Interviewer: The target is a SpoIIAA-like protein from Mariprofundus: MDFTATLDEENKRIVVKSKCILDLQVINSIRTEIVSHLEGREGWDVLVDHSESTLGDLRYPEMSNVAQETISKFVPLGVRRFALVVNVDDYGMGRMWELLTADKSSISTHAFKTVGQAIQYLDESE

The starting minibinder is: SLAVRNAVKKETDEVVDGEVEVKADASDEAIIVIVRIEVPPGKLTKRKAEWLPFFLRDMAQKAVKKQGRKANGKVDSYTLKGTKMVIKIVVT

Structure prediction before any mutation:
């Protein structure tokens, strides 16, 4: 697999870092991995770091469907915030993801250019 | 329709590196949103050009829904000529 998942128990977050070409299969594998780790961990945050990855052959309807399916799987787990870090060259498309997922659920979603910005967002008080 | 125009303009500016002009005109049956984009050479990748009309349809639809209206957005047409893109969206 071209990604790692790490549980940060102290901060109640799962951190996924990828280095690959992002296609539907990889994205689905990442979602499955997060779900498997977060069962029973209500209120946790998700940080997905794709800053060293490139977007594969993914059309807009496929991205939209995958984004919605991911949110729908995270809602029952009680996910609090979902931070996505994207390659700087793909930030516009990461922003599209954020805007597609906004107001769709209780989960706060946001796209970032850097991991540091994402962590700051996750660390912000309620 | 000014609120729709402003919302679409804001969201387009967040995803496009270039000049963006948005017009939104309302009628009894629909809101027509026209987005004109001009970017520096090389700044409108094939992937971005393929996603943008449908992303903007979703953003226009969202903006109309925020006004408390039912909204079904459709991409009516789009053109891409070199560094210029024009997108027409109809929200009913």

Designer: All structures and outcomes here are computed predictions, plausible but not confirmed by measurement.

Interviewer: What does the first step, Phe54→Tyr in the binder, do?

Designer: It makes no predicted difference, so the starting design remains the current lead. Either ring on helix 2 rests against the target's Tyr60, and the added hydroxyl finds no new partner.

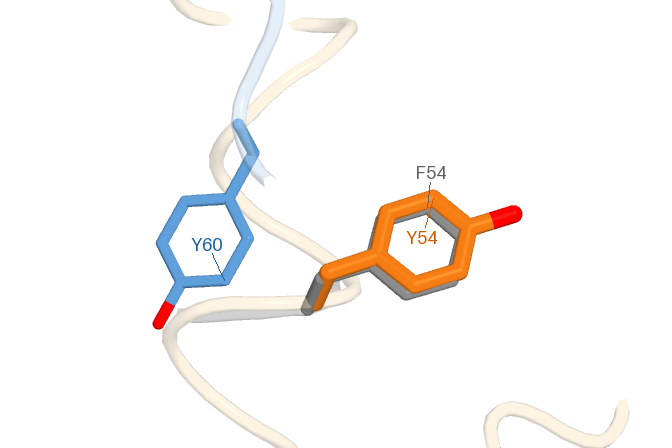
Phe54→Tyr beside target Tyr60, with the old side chain in gray, the new one in orange and the target's residues in blue. The close-ups each come from a single predicted structure, whose polar contacts are dashed; some don't hold up in repeat predictions, and the text doesn't count them.

Interviewer: And Val15→Tyr, on helix 1?

Designer: That is a large predicted loss. Valine sits against the target's Gly92, Arg95 and Met96, whereas the tyrosine variant cannot be placed reliably. The ring is probably too bulky for a spot so close to the target's helix.

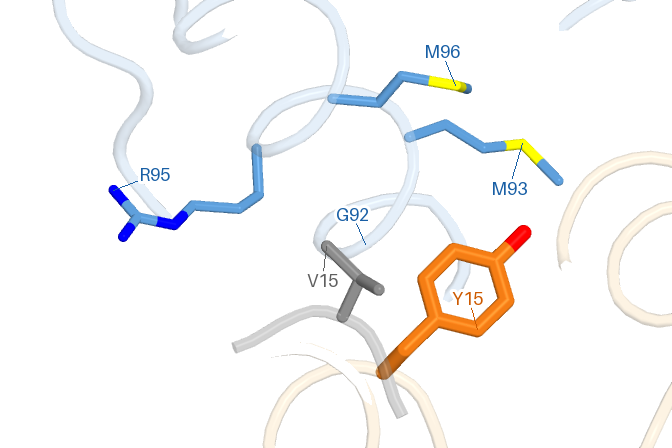
Val15→Tyr with target Gly92, Met93, Arg95 and Met96.

Interviewer: How does Val15→Phe/Asp58→Pro fare?

Designer: The pair is predicted to destabilize the complex greatly, leaving no dependable pose. Phenylalanine may crowd the valine's site. Proline cannot make Asp58's hydrogen bond to target Tyr60 and tends to disrupt helices. Either mutation could be responsible.

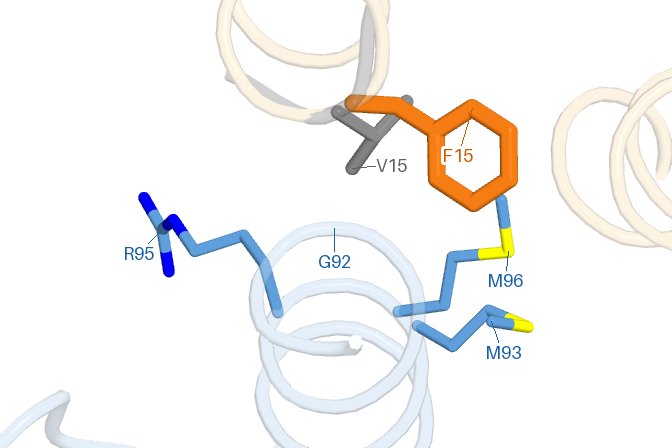
Val15→Phe laid onto the earlier design's pose, with target Gly92, Met93, Arg95 and Met96.

Interviewer: What about Leu52→Ile?

Designer: The prediction is essentially unchanged, and leucine stays. Both isomers only graze the target's Met96 from helix 2, so moving the branch seems to matter little.

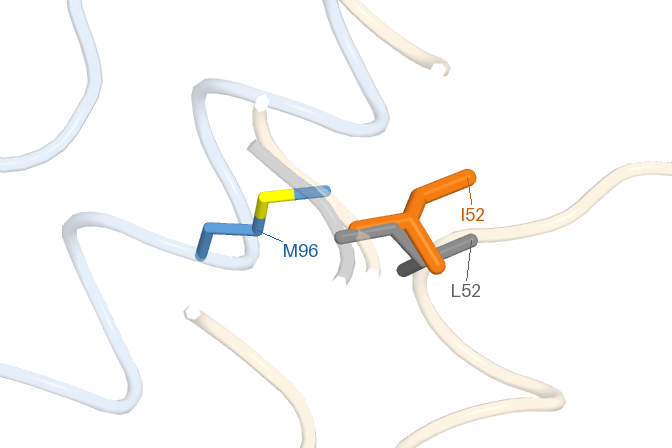
Leu52→Ile near target Met96.

Interviewer: What happens with its neighbour, Trp51→Phe?

Designer: It gives a predicted loss. Tryptophan lies among the target's Leu55, Leu58, Arg59, Tyr60, Met63, Met93 and Met96, and hydrogen-bonds to the Leu58 backbone. Phenylalanine keeps most of that packing, but it no longer reaches Leu55 and has no ring NH to donate the bond, which likely explains the cost.

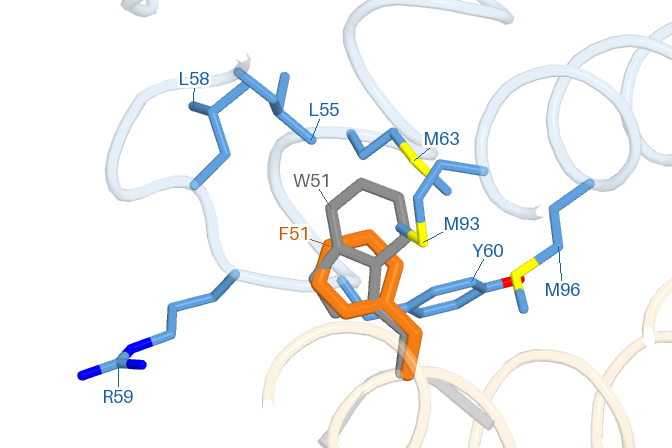
Trp51→Phe among target Leu55, Leu58, Arg59, Tyr60, Met63, Met93 and Met96.

Interviewer: And Arg47→Lys/Lys66→Arg, both on helix 2?

Designer: Together they bring a predicted gain, and this becomes the current lead. Like the arginine, Lys47 touches target Leu55 and Met93 and hydrogen-bonds to the Gly56 backbone. Arg66 forms a salt bridge with target Asp103, where lysine had no lasting partner. The binder's Glu14 and Phe55 also pick up target Leu99 and Leu100, respectively. Since the mutations come together, neither can take the credit alone.

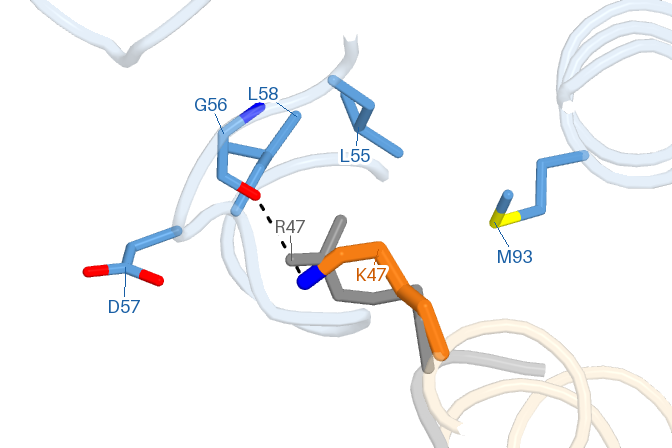
Arg47→Lys with target Leu55, Gly56, Asp57, Leu58 and Met93.

Interviewer: From that lead, what does Trp51→Asp/Asp58→Tyr do?

Designer: The predicted loss is large, and no trustworthy pose emerges. Aspartate puts a charge where tryptophan filled a mostly hydrophobic site, while tyrosine replaces the small hydrogen-bonding partner of target Tyr60. Both look costly, but this step cannot separate them.

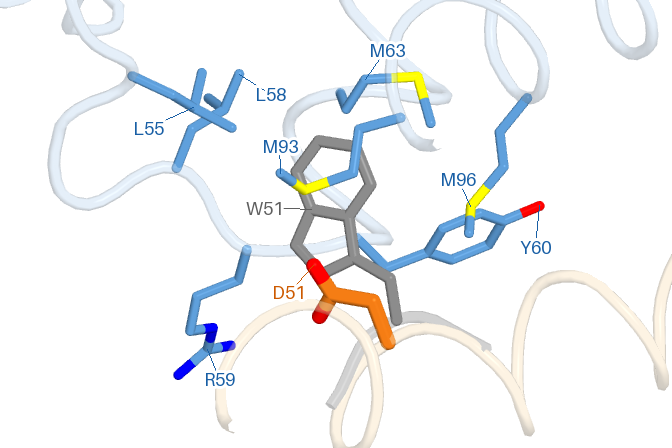
Trp51→Asp laid onto the earlier design's pose, with target residues including Leu58, Tyr60, Met93 and Met96.

Interviewer: How does Val15→Tyr behave in the current lead?

Designer: It is again predicted to destabilize the complex severely. Valine here contacts target Arg95 and Met96, and with tyrosine the binder's placement becomes uncertain. The helix 2 mutations apparently make no room for a ring.

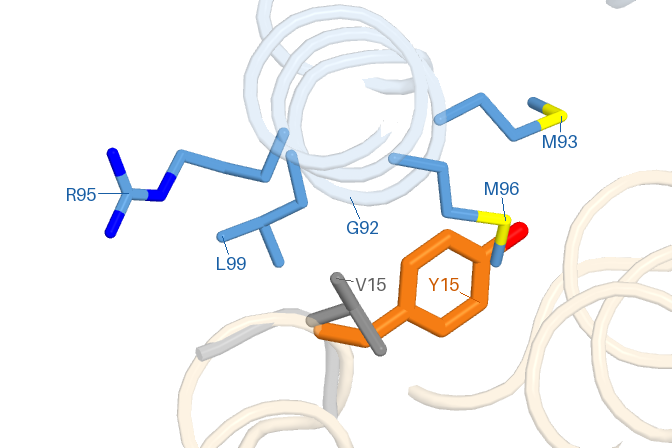
Val15→Tyr laid onto the earlier design's pose, with target Gly92, Met93, Arg95, Met96 and Leu99.

Interviewer: What about Phe55→Met?

Designer: A large predicted loss follows. From helix 2, phenylalanine spans the target's Tyr60, Met96, Leu99 and Leu100, and the methionine variant has no well-defined binding mode. Hydrophobicity alone seems insufficient, as this patch may need a broad, rigid ring.

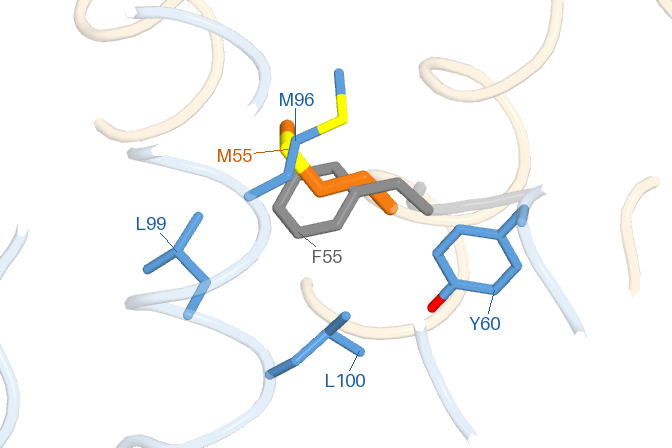
Phe55→Met with target Tyr60, Met96, Leu99 and Leu100.

Interviewer: And Asp58→Val by itself?

Designer: It is predicted to destabilize the complex sharply. Aspartate both leans on target Tyr60 and hydrogen-bonds to it, while the variant cannot be positioned with confidence. Valine cannot make that bond and suits helices poorly, and either drawback may contribute.

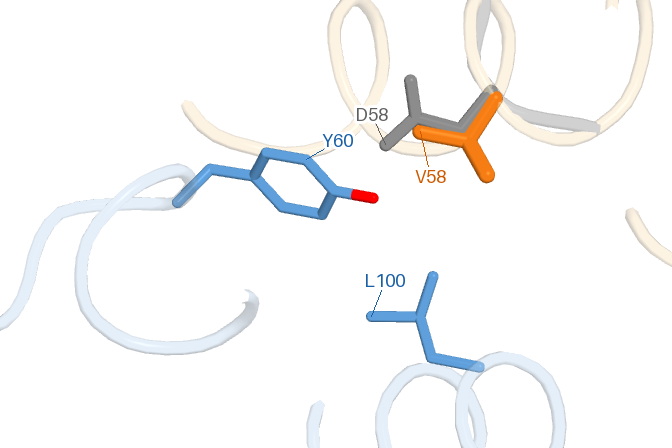
Asp58→Val laid onto the earlier design's pose, with target Tyr60 and Leu100.

Interviewer: What comes of Val15→Tyr/Lys47→Met?

Designer: Another large predicted loss, with no reliable pose. Methionine lacks the amine that lysine offers to the target's Gly56 backbone. However, Tyr15 alone produces a large loss, so this says little about position 47.

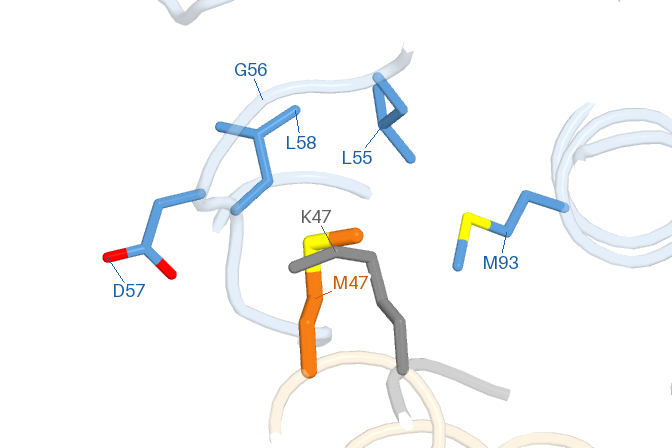
Lys47→Met with target Leu55, Gly56, Asp57, Leu58 and Met93.

Interviewer: How about Lys48→Tyr?

Designer: It is predicted to be neutral and is not kept. This helix 2 lysine only brushes target Gly92, Met93 and Met96, whereas tyrosine settles against Gly92 and Met96. The closer packing brings no evident benefit.

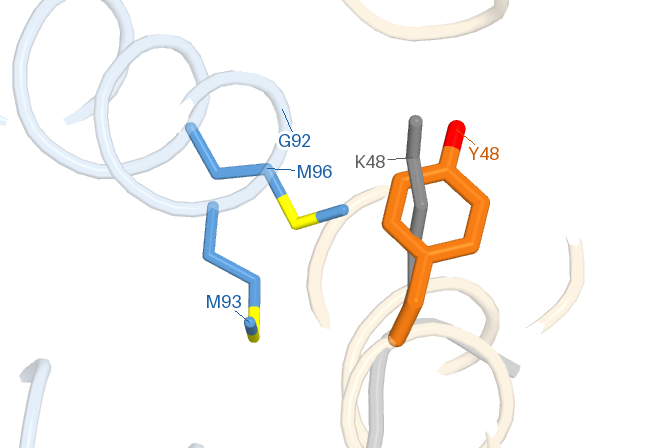
Lys48→Tyr near target Gly92, Met93 and Met96.

Interviewer: What does Phe54→Glu do?

Designer: It is predicted to stabilize the complex and joins the current lead. Glutamate keeps the contact with target Tyr60 and adds Pro61. Elsewhere, binder Lys48 now meets target Met93, while binder Phe55 loses target Leu100. Since tyrosine is neutral here, the position seems not to need a ring and may suit a flexible, polar side chain.

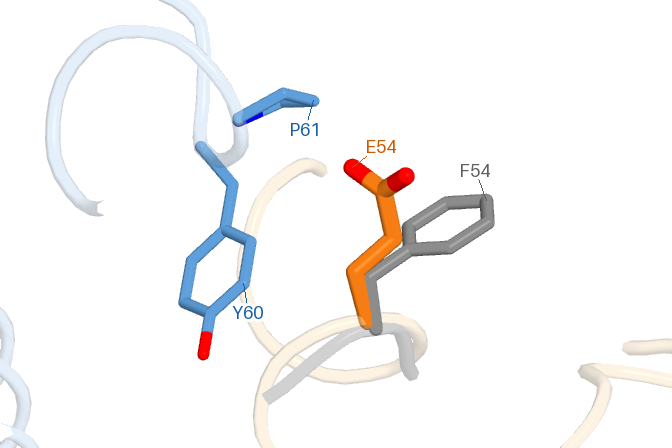
Phe54→Glu beside target Tyr60 and Pro61.

Interviewer: And Val15→Leu?

Designer: That mutation is a large predicted loss. Leucine retains target Arg95 and Met96 and even reaches Leu99, but binder Lys48 comes away from target Met93. Taken with the aromatic variants, this suggests that extra bulk at position 15 disturbs the fit.

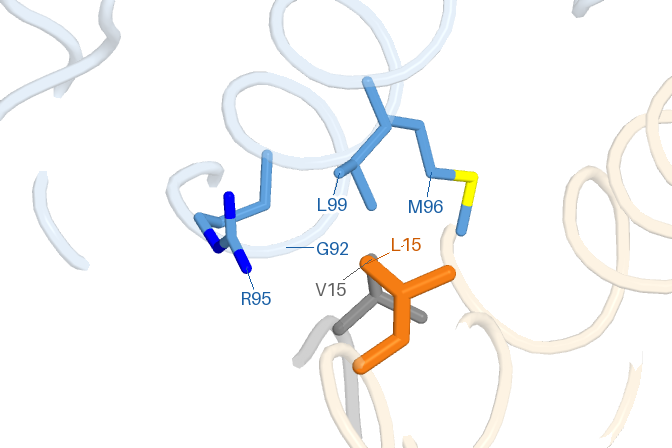
Val15→Leu with target Gly92, Arg95, Met96 and Leu99.

Interviewer: What about Arg36→Thr, on strand 2?

Designer: No appreciable change is predicted, so arginine stays. Neither residue makes a persistent contact with the target.

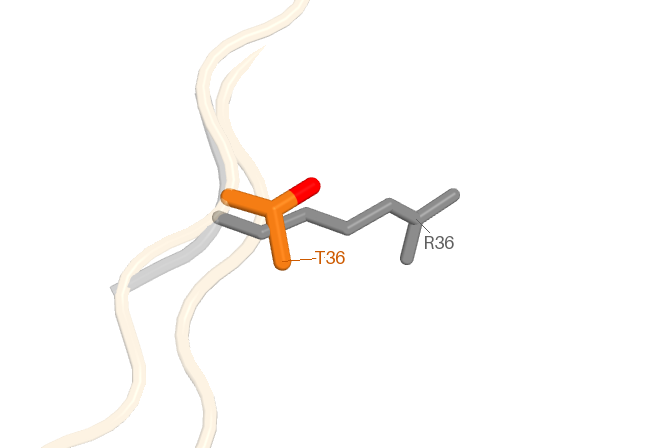
Arg36→Thr, with no target residue close enough to be drawn.

Interviewer: How does Glu11→Ala turn out?

Designer: It yields a predicted gain and is carried forward. Glutamate on helix 1 lies against target Leu99, which alanine hardly reaches, so the contacts do not explain the result. Removing a charge beside a hydrophobic residue might help, as might alanine's preference for helices.

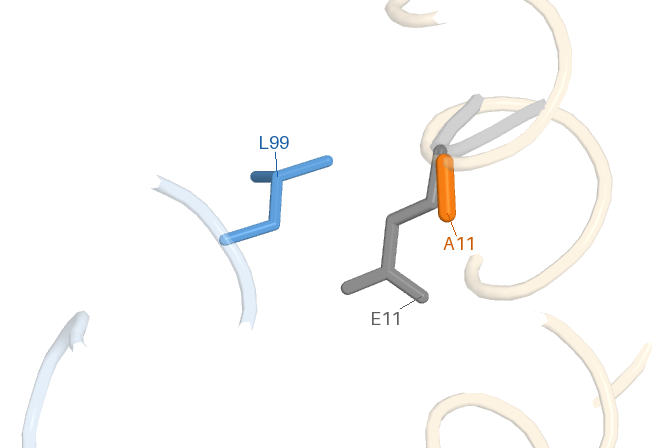
Glu11→Ala near target Leu99.

Interviewer: And Glu14→Lys?

Designer: The prediction stays about level, and the current lead stands. Both residues touch target Leu99 from helix 1, but lysine trades a salt bridge with target Arg95 for two positive charges close together. That bridge apparently contributes little.

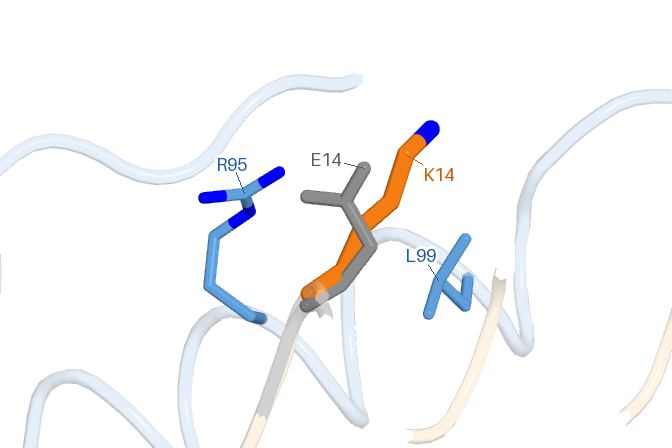
Glu14→Lys with target Arg95 and Leu99.

Interviewer: What does Glu14→Tyr do?

Designer: Tyrosine is predicted to stabilize the complex, and it is kept. In place of the salt bridge, it lies along the target's Arg95, Glu98 and Leu99, with a backbone hydrogen bond to Arg95 and another hydrogen bond to Glu98. A ring with a polar tip seems to suit this mixed surface better than either charge does.

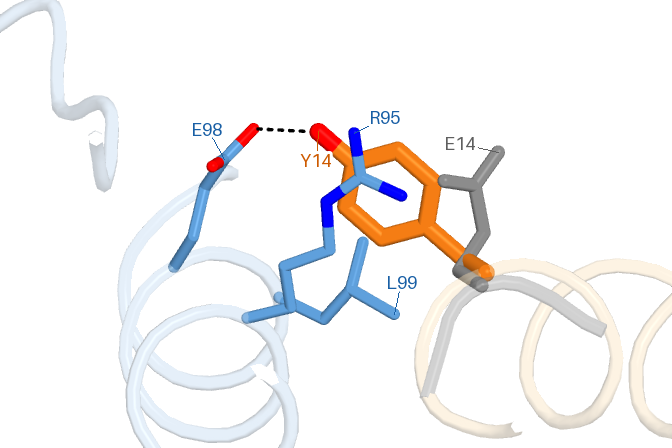
Glu14→Tyr with target Arg95, Glu98 and Leu99.

Interviewer: Which design ranks best overall?

Designer: The one carrying Glu11→Ala/Glu14→Tyr/Arg47→Lys/Phe54→Glu/Lys66→Arg, a large predicted gain over the start with a confidently modelled interface. Its sequence is: SLAVRNAVKKATDYVVDGEVEVKADASDEAIIVIVRIEVPPGKLTKKKAEWLPEFLRDMAQKAVKRQGRKANGKVDSYTLKGTKMVIKIVVT

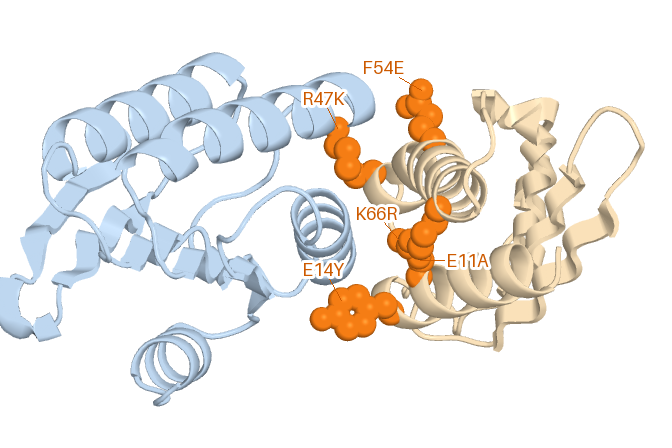
The whole final complex, with the target in pale blue, the binder in pale orange and side chains that differ from the start as orange spheres.

Interviewer: What does this target want from a binder?

Designer: The predictions favor two helices covering the target's surface around Tyr60, Met93, Met96 and Leu99. On binder helix 2, they favor Trp51 for broad packing and its bond to the target's Leu58 backbone, a phenylalanine ring at 55, and Asp58 as a partner for target Tyr60. Around these, Glu54 meets target Tyr60 and Pro61, Lys47 bonds to the target's Gly56 backbone, and Lys62 pairs with target Asp103. Lys47 and Arg66 are supported only as a pair, and Arg66's salt bridge is not among the final contacts.

On binder helix 1, they favor a compact valine at 15, tyrosine at 14 and alanine over glutamate at 11. They argue against enlarging Val15, shrinking Trp51, exchanging Phe55's ring for a flexible chain, or making Asp58 nonpolar.